Minibinder design against the transcriptional repressor NrdR

A tyrosine at the start of a short loop marks this site on NrdR, a transcriptional repressor from Actinomycetes, with hydrophobic helix faces on either side. Nothing here has been measured: all structures and effects on binding are computed predictions.

Target sequence: MRCLFCRSDDTKVIDSRTSEDGISIRRRRECQLCKRRFSTLETASLTVIKRNGTSEPFRREKVVTGVHKACQGRPVTKADLAVLAQRVEESLRASGNSQVDSNDIGLAILPELLRLDQVAYIRFASVYQDFDSLEDFSRAVERLKNQ

Starting binder: MRYRLEADEEELPERVRRFIRRVVRIVRDKLGDEASLVIMPFKHEDEWIVHASVTVGPGRRLHPLFTLRLQ

Predicted starting complex, target first:
Amino acid sequence: MRCLFCRSDDTKVIDSRTSEDGISIRRRRECQLCKRRFSTLETASLTVIKRNGTSEPFRREKVVTGVHKACQGRPVTKADLAVLAQRVEESLRASGNSQVDSNDIGLAILPELLRLDQVAYIRFASVYQDFDSLEDFSRAVERLKNQ
Amino acid sequence: MRYRLEADEEELPERVRRFIRRVVRIVRDKLGDEASLVIMPFKHEDEWIVHASVTVGPGRRLHPLFTLRLQ
């Protein structure tokens, strides 16, 4: 890998650590020309396709910010949200797809948020459709089939 | 159909369990093997809320909510 400082191709790994979640590898590198050190992170490809057609890498921090408002005033810690974001990433990667959209991410958040805090879950899931009868539900399911 | 219940089934009242079985049956009967269903029941105040997520494919989703009043 090319040195970030002098652009020499002569760099070597002096340390490798697998992340605690086991899905990324942090490497410490040293340039053999300028002797400066820098770190790199290796992860499997997972990209988020936005509605405008652009893509970006998946980031756990976006999951945390995405649920933040729903969790305001709740007994939900920063560590709880970090665990939630980790499990969301694991769920998305377990699908085997290297590309997901915002709806896929939202669906992955729902069960994790319910497990964490019911009030935050209800706030986050405000787009749910109320059904008073199974007959109305059955018709909605039928429309979903025929789309 | 891929189905997941996000609850300990033994802790659910029988009426809630029966309702969930009917929901599962509807989704299985109408959508078959292509569907995924997640059901998230919980008690809120004096009622049981049953939230679900039904997915058939990209862009084809339904998120039903049911409120069951028990005694």

The binder has 71 residues, so higher numbers belong to the target, and lower ones are the binder's unless stated. At the start, its second and third strands cover Leu110, Pro111, Leu114, Tyr121 and that tyrosine, Tyr128. Its fourth strand pairs with the backbone of Gln129 and Phe131, and its first helix lies against Leu134, Phe137 and Val141. Each trial alters the template, meaning the best design so far.

Trial 1. Ala52 to Ser, computed against the template, is flat for binding. This third-strand alanine only grazes Tyr128, and serine finds no lasting partner for its hydroxyl. The template stays.

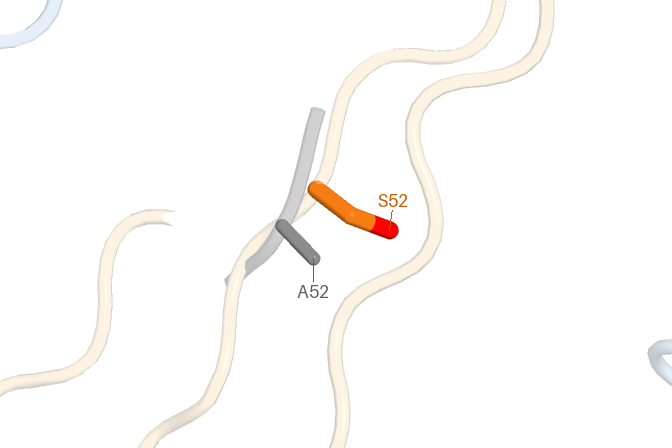
Ala52 to Ser, with the old side chain gray and the new one orange; target residues, blue in close-ups, are too distant to appear. The close-ups each come from a single predicted structure, whose polar contacts are dashed; only those that persist from model to model count as bonds in the text.

Trial 2. With Met40 changed to Leu, the binder is predicted to bind about as strongly. Methionine reaches from the second strand to Leu110, Pro111, Leu114 and Tyr121. Leucine is similarly hydrophobic, but the variant cannot be placed reliably, so its contacts are unknown. Met40 stays.

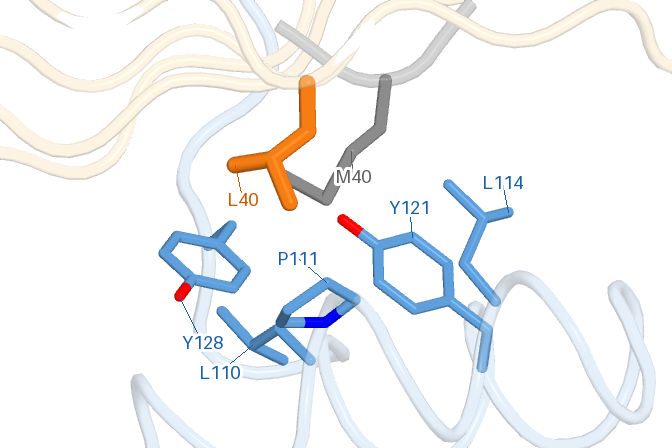
Met40 to Leu, beside target Leu110, Pro111, Leu114, Tyr121 and Tyr128.

Trial 3. Phe42 to Trp and His63 to Ile are evaluated together, and the prediction is unfavorable. Phe42, on the second strand, touches Leu114, Gln118, Tyr121 and Ile122. His63, on the fourth, lies against Leu107 and Tyr128. Added bulk or branching may fit poorly, but without a dependable structure the cause is open. Both changes are dropped.

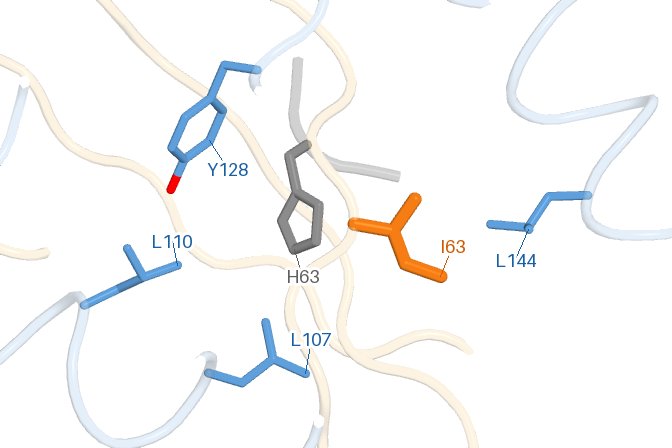
His63 to Ile, laid onto the earlier pose, with target Leu107, Leu110, Tyr128 and Leu144.

Trial 4. His63 to Leu with Leu65 to Arg computes as positive for binding. Leu63 retains Leu107 and Tyr128 and adds Val127, while Arg65 gives up Tyr128 and forms a salt bridge with Asp130. Both keep their backbone hydrogen bonds to the target loop. Hydrophobic packing, charge pairing or both may account for the gain, and the pair enters the template.

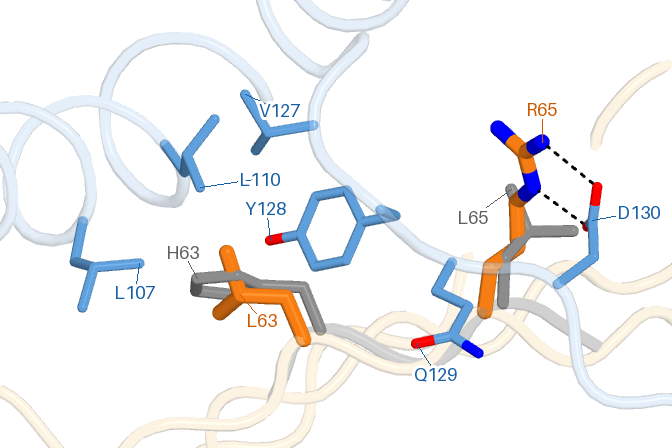
His63 to Leu and Leu65 to Arg, with target Leu107, Val127, Tyr128, Gln129 and Asp130.

Trial 5. If Lys30 goes to Gln and Arg61 to Asn, binding is expected to stay about level. On the first helix, Gln30 replaces a salt bridge to Glu142 with hydrogen bonds to Ser138 and the Glu142 backbone. On the fourth strand, Asn61 loses a salt bridge to Asp101. Neither charge pair seems essential, and the template stands.

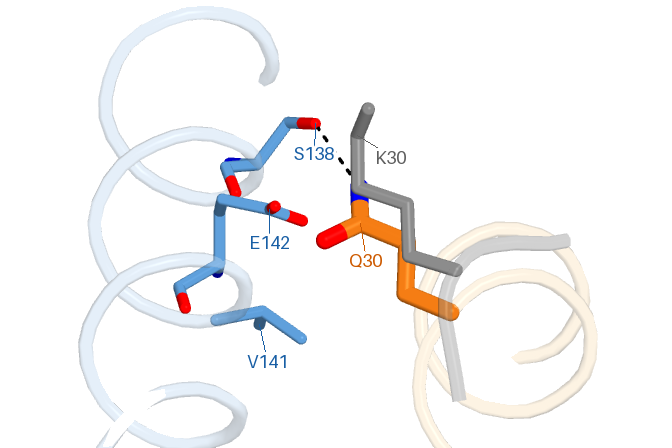
Lys30 to Gln, facing target Ser138, Val141 and Glu142.

Trial 6. For Lys30 to Leu with Pro64 to Ala, the predicted effect is neutral. Leucine meets Ser138, Val141 and Glu142 as lysine does, without the salt bridge. Ala64, on the fourth strand, preserves proline's contacts with Phe131 and Phe137. Neither change is kept.

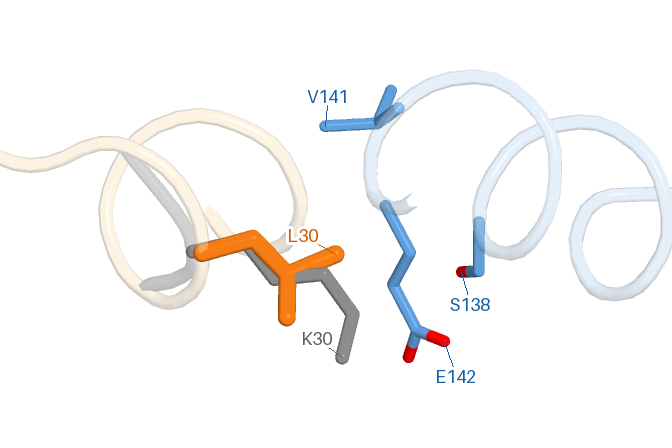
Lys30 to Leu, facing target Ser138, Val141 and Glu142.

Trial 7. Pro64 to Ala alone computes as flat against the template. Alanine again rests against Phe131 and Phe137. Elsewhere, Ser53 gains a hydrogen bond to Tyr128 and Leu63 loses Val127. The proline ring appears dispensable, though it stays in the template.

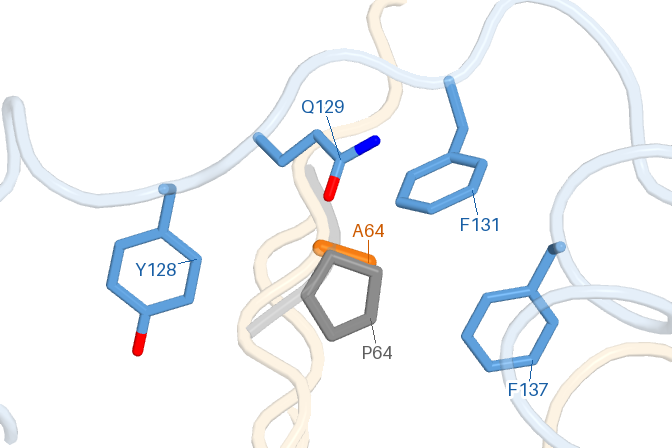
Pro64 to Ala, near target Tyr128, Gln129, Phe131 and Phe137.

Trial 8. With Pro64 changed to Ser, the binder is predicted to hold about as well. Serine touches the same two phenylalanines, which suggests that this position accepts small side chains even when they are polar. The template is unchanged.

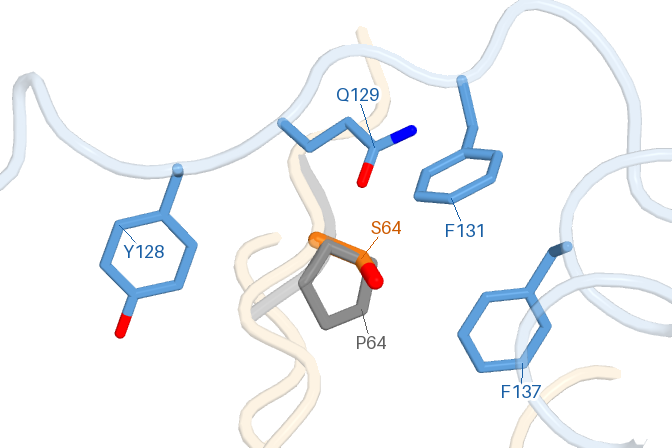
Pro64 to Ser, near target Tyr128, Gln129, Phe131 and Phe137.

Trial 9. His51 to Trp is evaluated, and the prediction is favorable. This third-strand histidine contacts Tyr121 and Tyr128 and hydrogen bonds to the former. Tryptophan does the same and also reaches Leu110 and Pro111, probably burying more hydrophobic surface. Contacts shift around it: Val38 and Met40 meet Leu107, Arg4 pairs with Asp104, Met40 leaves Leu110, and Glu6 leaves Pro111 and Arg115. Trp51 is carried forward.

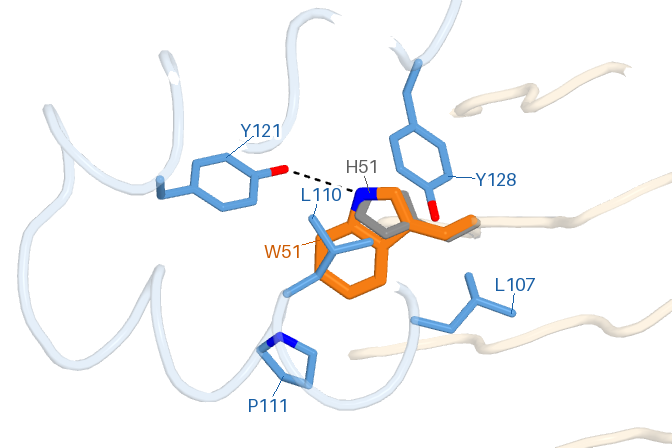
His51 to Trp, the old binder laid onto the new pose, with target Leu107, Leu110, Pro111, Tyr121 and Tyr128.

Trial 10. Val27 to Leu with Leu63 to His computes as strongly negative for binding. In the template, Val27 on the first helix sits against Phe137, and Leu63 against Tyr128. The variant's placement is uncertain. Since the starting design accommodates His63, crowding by Leu27 is plausible, but neither change is tested alone. Both are discarded.

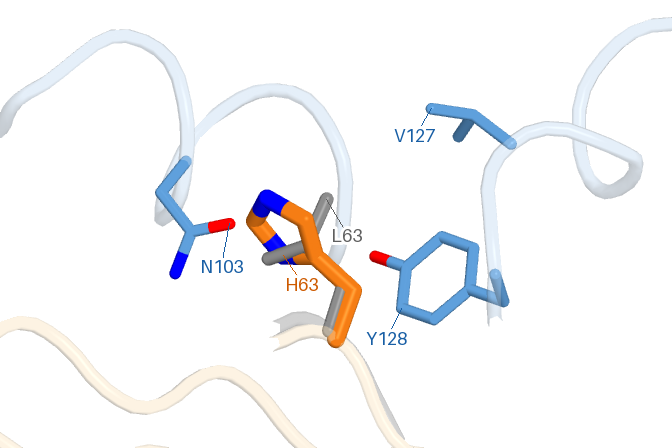
Leu63 to His, with target Asn103, Val127 and Tyr128.

Trial 11. If Val54 and Phe66 both change to Glu, the binder is expected to bind far less strongly. Val54, on the third strand, only brushes Phe137 and Leu144, while Phe66, on the fourth, lies against Phe131 and Phe137. No trustworthy structure emerges, but carboxylates are probably costly to bury on this nonpolar face. The template stays.

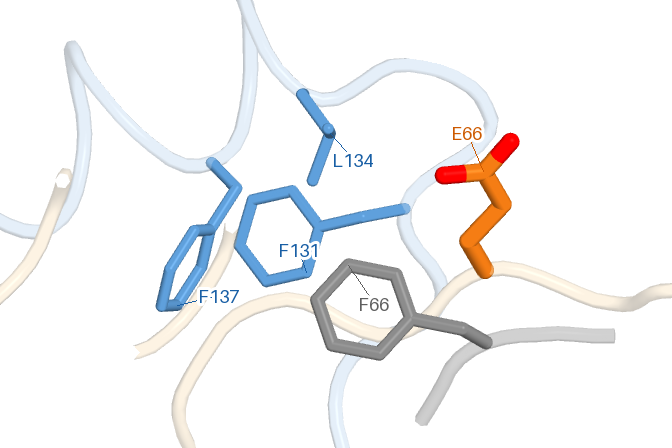
Phe66 to Glu, laid onto the earlier pose, with target Phe131, Leu134 and Phe137.

Trial 12. For Met40 to Trp with Phe42 to Leu, the prediction is strongly unfavorable. Trp40 adds Ala108 and Pro111 to methionine's contact with Leu107. Leu42 merely skims Leu114, where phenylalanine covers Pro111, Leu114 and Arg115, and Trp51 loses Pro111. A second bulky indole may displace its neighbors. Neither change is kept.

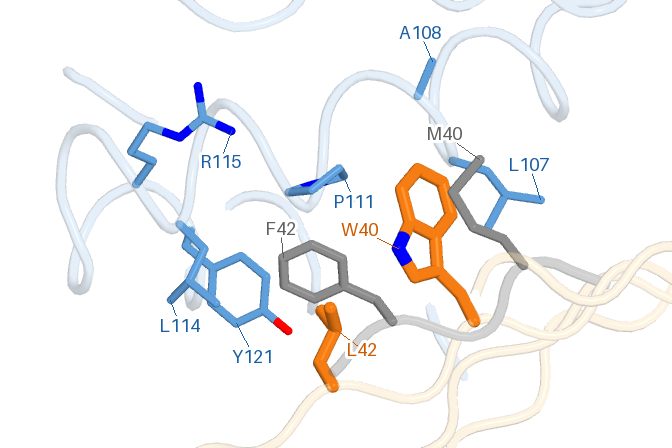
Met40 to Trp and Phe42 to Leu, along target Leu107, Ala108, Pro111, Leu114 and Arg115.

Trial 13. Val38 to Thr with Trp51 to Phe computes as strongly positive for binding. Threonine, shaped much like valine, keeps Leu107 and adds a hydrogen bond from the second strand to Asp104. Phe51 loses Pro111 and the hydrogen bond to Tyr121 but sits among Leu110, Tyr121, Ala125 and Tyr128, while Phe42 gains Leu110 and Tyr121. The new hydroxyl, a closer-fitting ring or both could be responsible. Both join the template.

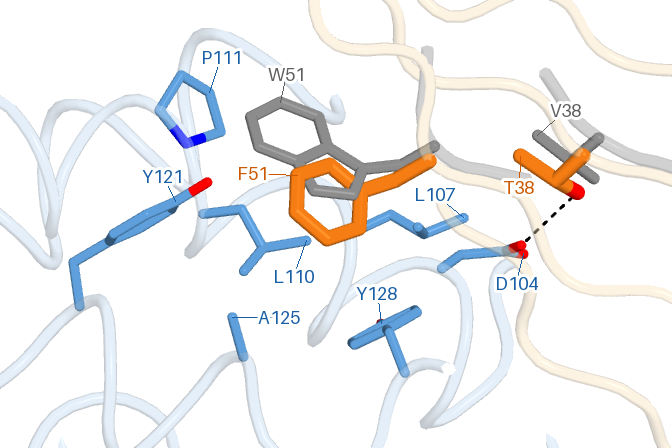
Val38 to Thr and Trp51 to Phe, with target Asp104, Leu107, Leu110, Tyr121, Ala125 and Tyr128.

Trial 14. With Phe42 changed to Leu and Leu63 to Asn, predicted binding is about as strong. Leu42 keeps Leu110 and Pro111 but loses Leu114 and Tyr121. Asn63 preserves the Tyr128 contact and the backbone bond to Gln129. Tolerance of Leu42 here points toward Trp40 as the problem in trial 12, although the backgrounds differ. The template stands.

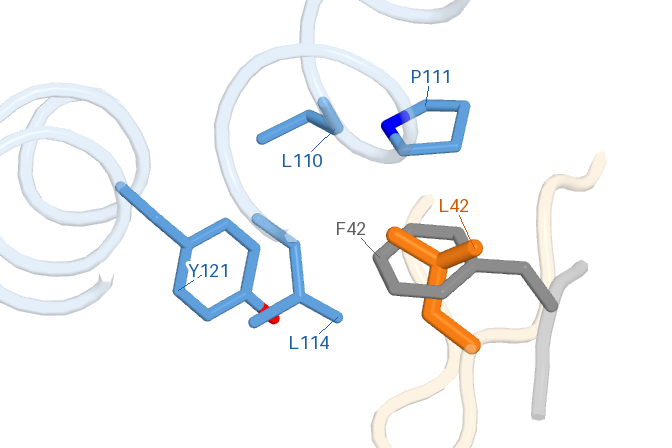
Phe42 to Leu, beside target Leu110, Pro111, Leu114 and Tyr121.

Trial 15. Arg60 to Leu and Arg61 to Ile are evaluated together, and the prediction is unfavorable. On the fourth strand, Arg60 hydrogen bonds to the backbone of Leu144, Lys145 and Gln147, and Arg61 bonds to Asn103. Their replacements offer only nonpolar contact, and Ser53 also loses its bond to Asn103. Shedding these polar links together may explain the decline. Both arginines stay.

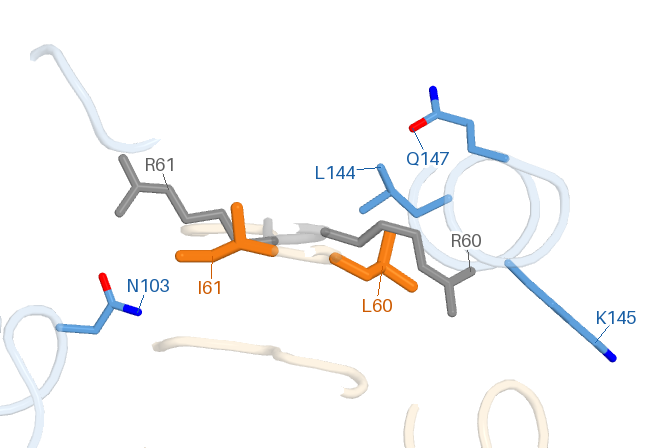
Arg60 to Leu and Arg61 to Ile, with target Asn103, Leu144, Lys145 and Gln147.

Trial 16. If Glu6 changes to Met, the binder is predicted to bind more strongly. This loop glutamate now makes only glancing contact with Ser91 and Ser95. Methionine settles against Leu107 and Ala108, a surface that likely suits a flexible hydrophobic chain better than a charged one. Met6 enters the template.

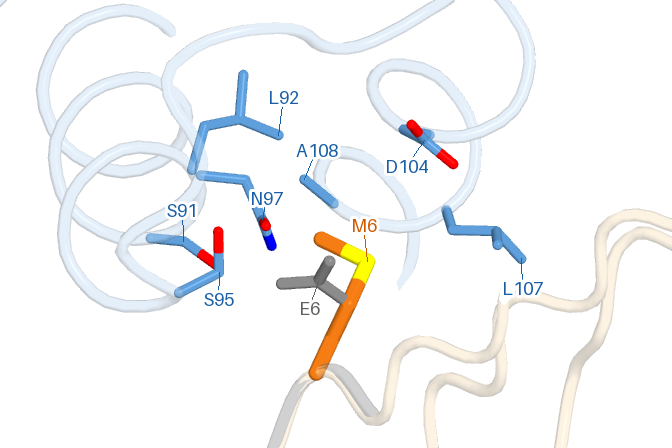
Glu6 to Met, with target Ser91, Ser95, Asp104, Leu107 and Ala108.

Trial 17. For Val54 to Leu with Arg60 to Ala, the computed effect is neutral. Leu54 touches Leu144 as valine does, and Ala60 trades arginine's hydrogen bonds for contact with the same residue. Loss of Arg60's bonds alone therefore seems insufficient to explain trial 15. The template is unchanged.

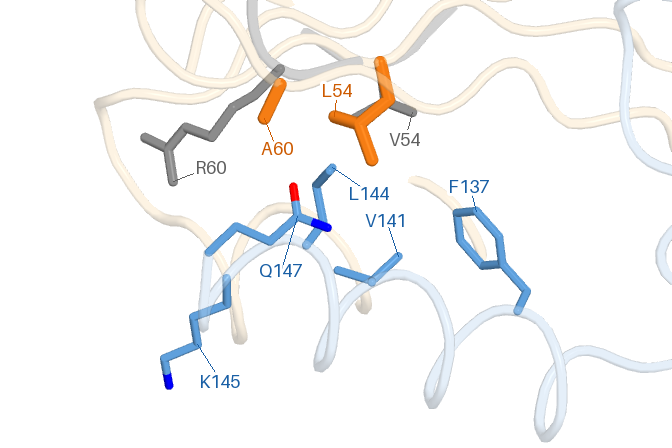
Val54 to Leu and Arg60 to Ala, with target Phe137, Val141, Leu144, Lys145 and Gln147.

The best design is the template from trial 16, which carries Glu6 to Met, Val38 to Thr, His51 to Phe, His63 to Leu and Leu65 to Arg. It is predicted to bind far better than the start, and its interface is modelled with confidence.

Final binder: MRYRLMADEEELPERVRRFIRRVVRIVRDKLGDEASLTIMPFKHEDEWIVFASVTVGPGRRLLPRFTLRLQ

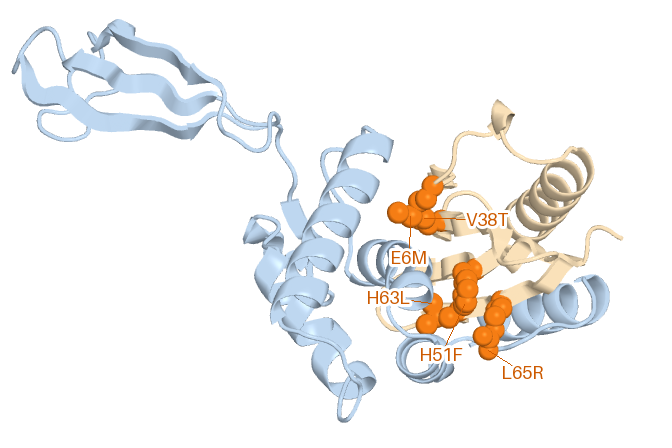
The final complex, with the target pale blue, the binder pale orange and side chains that differ from the start as orange spheres.

The predictions favor hydrophobic cover over the target surface from Leu107 to Tyr128: a nonpolar aromatic ring at binder position 51, methionine at 6, and support from Met40 and Phe42. Phe51 does best in the company of Thr38, whose hydroxyl meets Asp104. They also favor a fourth strand paired with the backbone of Gln129 and Phe131, with Leu63 on Tyr128 and Arg65 facing Asp130. Around Phe137, the best design retains nonpolar Val23, Ile26, Val27, Leu62 and Phe66, while positions 30, 52 and 64 tolerate the substitutions tried.

The changes to avoid all come from pairs, so their individual costs are inferred. They include acids at 54 and 66, extra bulk at 27, tryptophan at 40 or 42, and branched hydrophobic residues replacing both arginines at 60 and 61.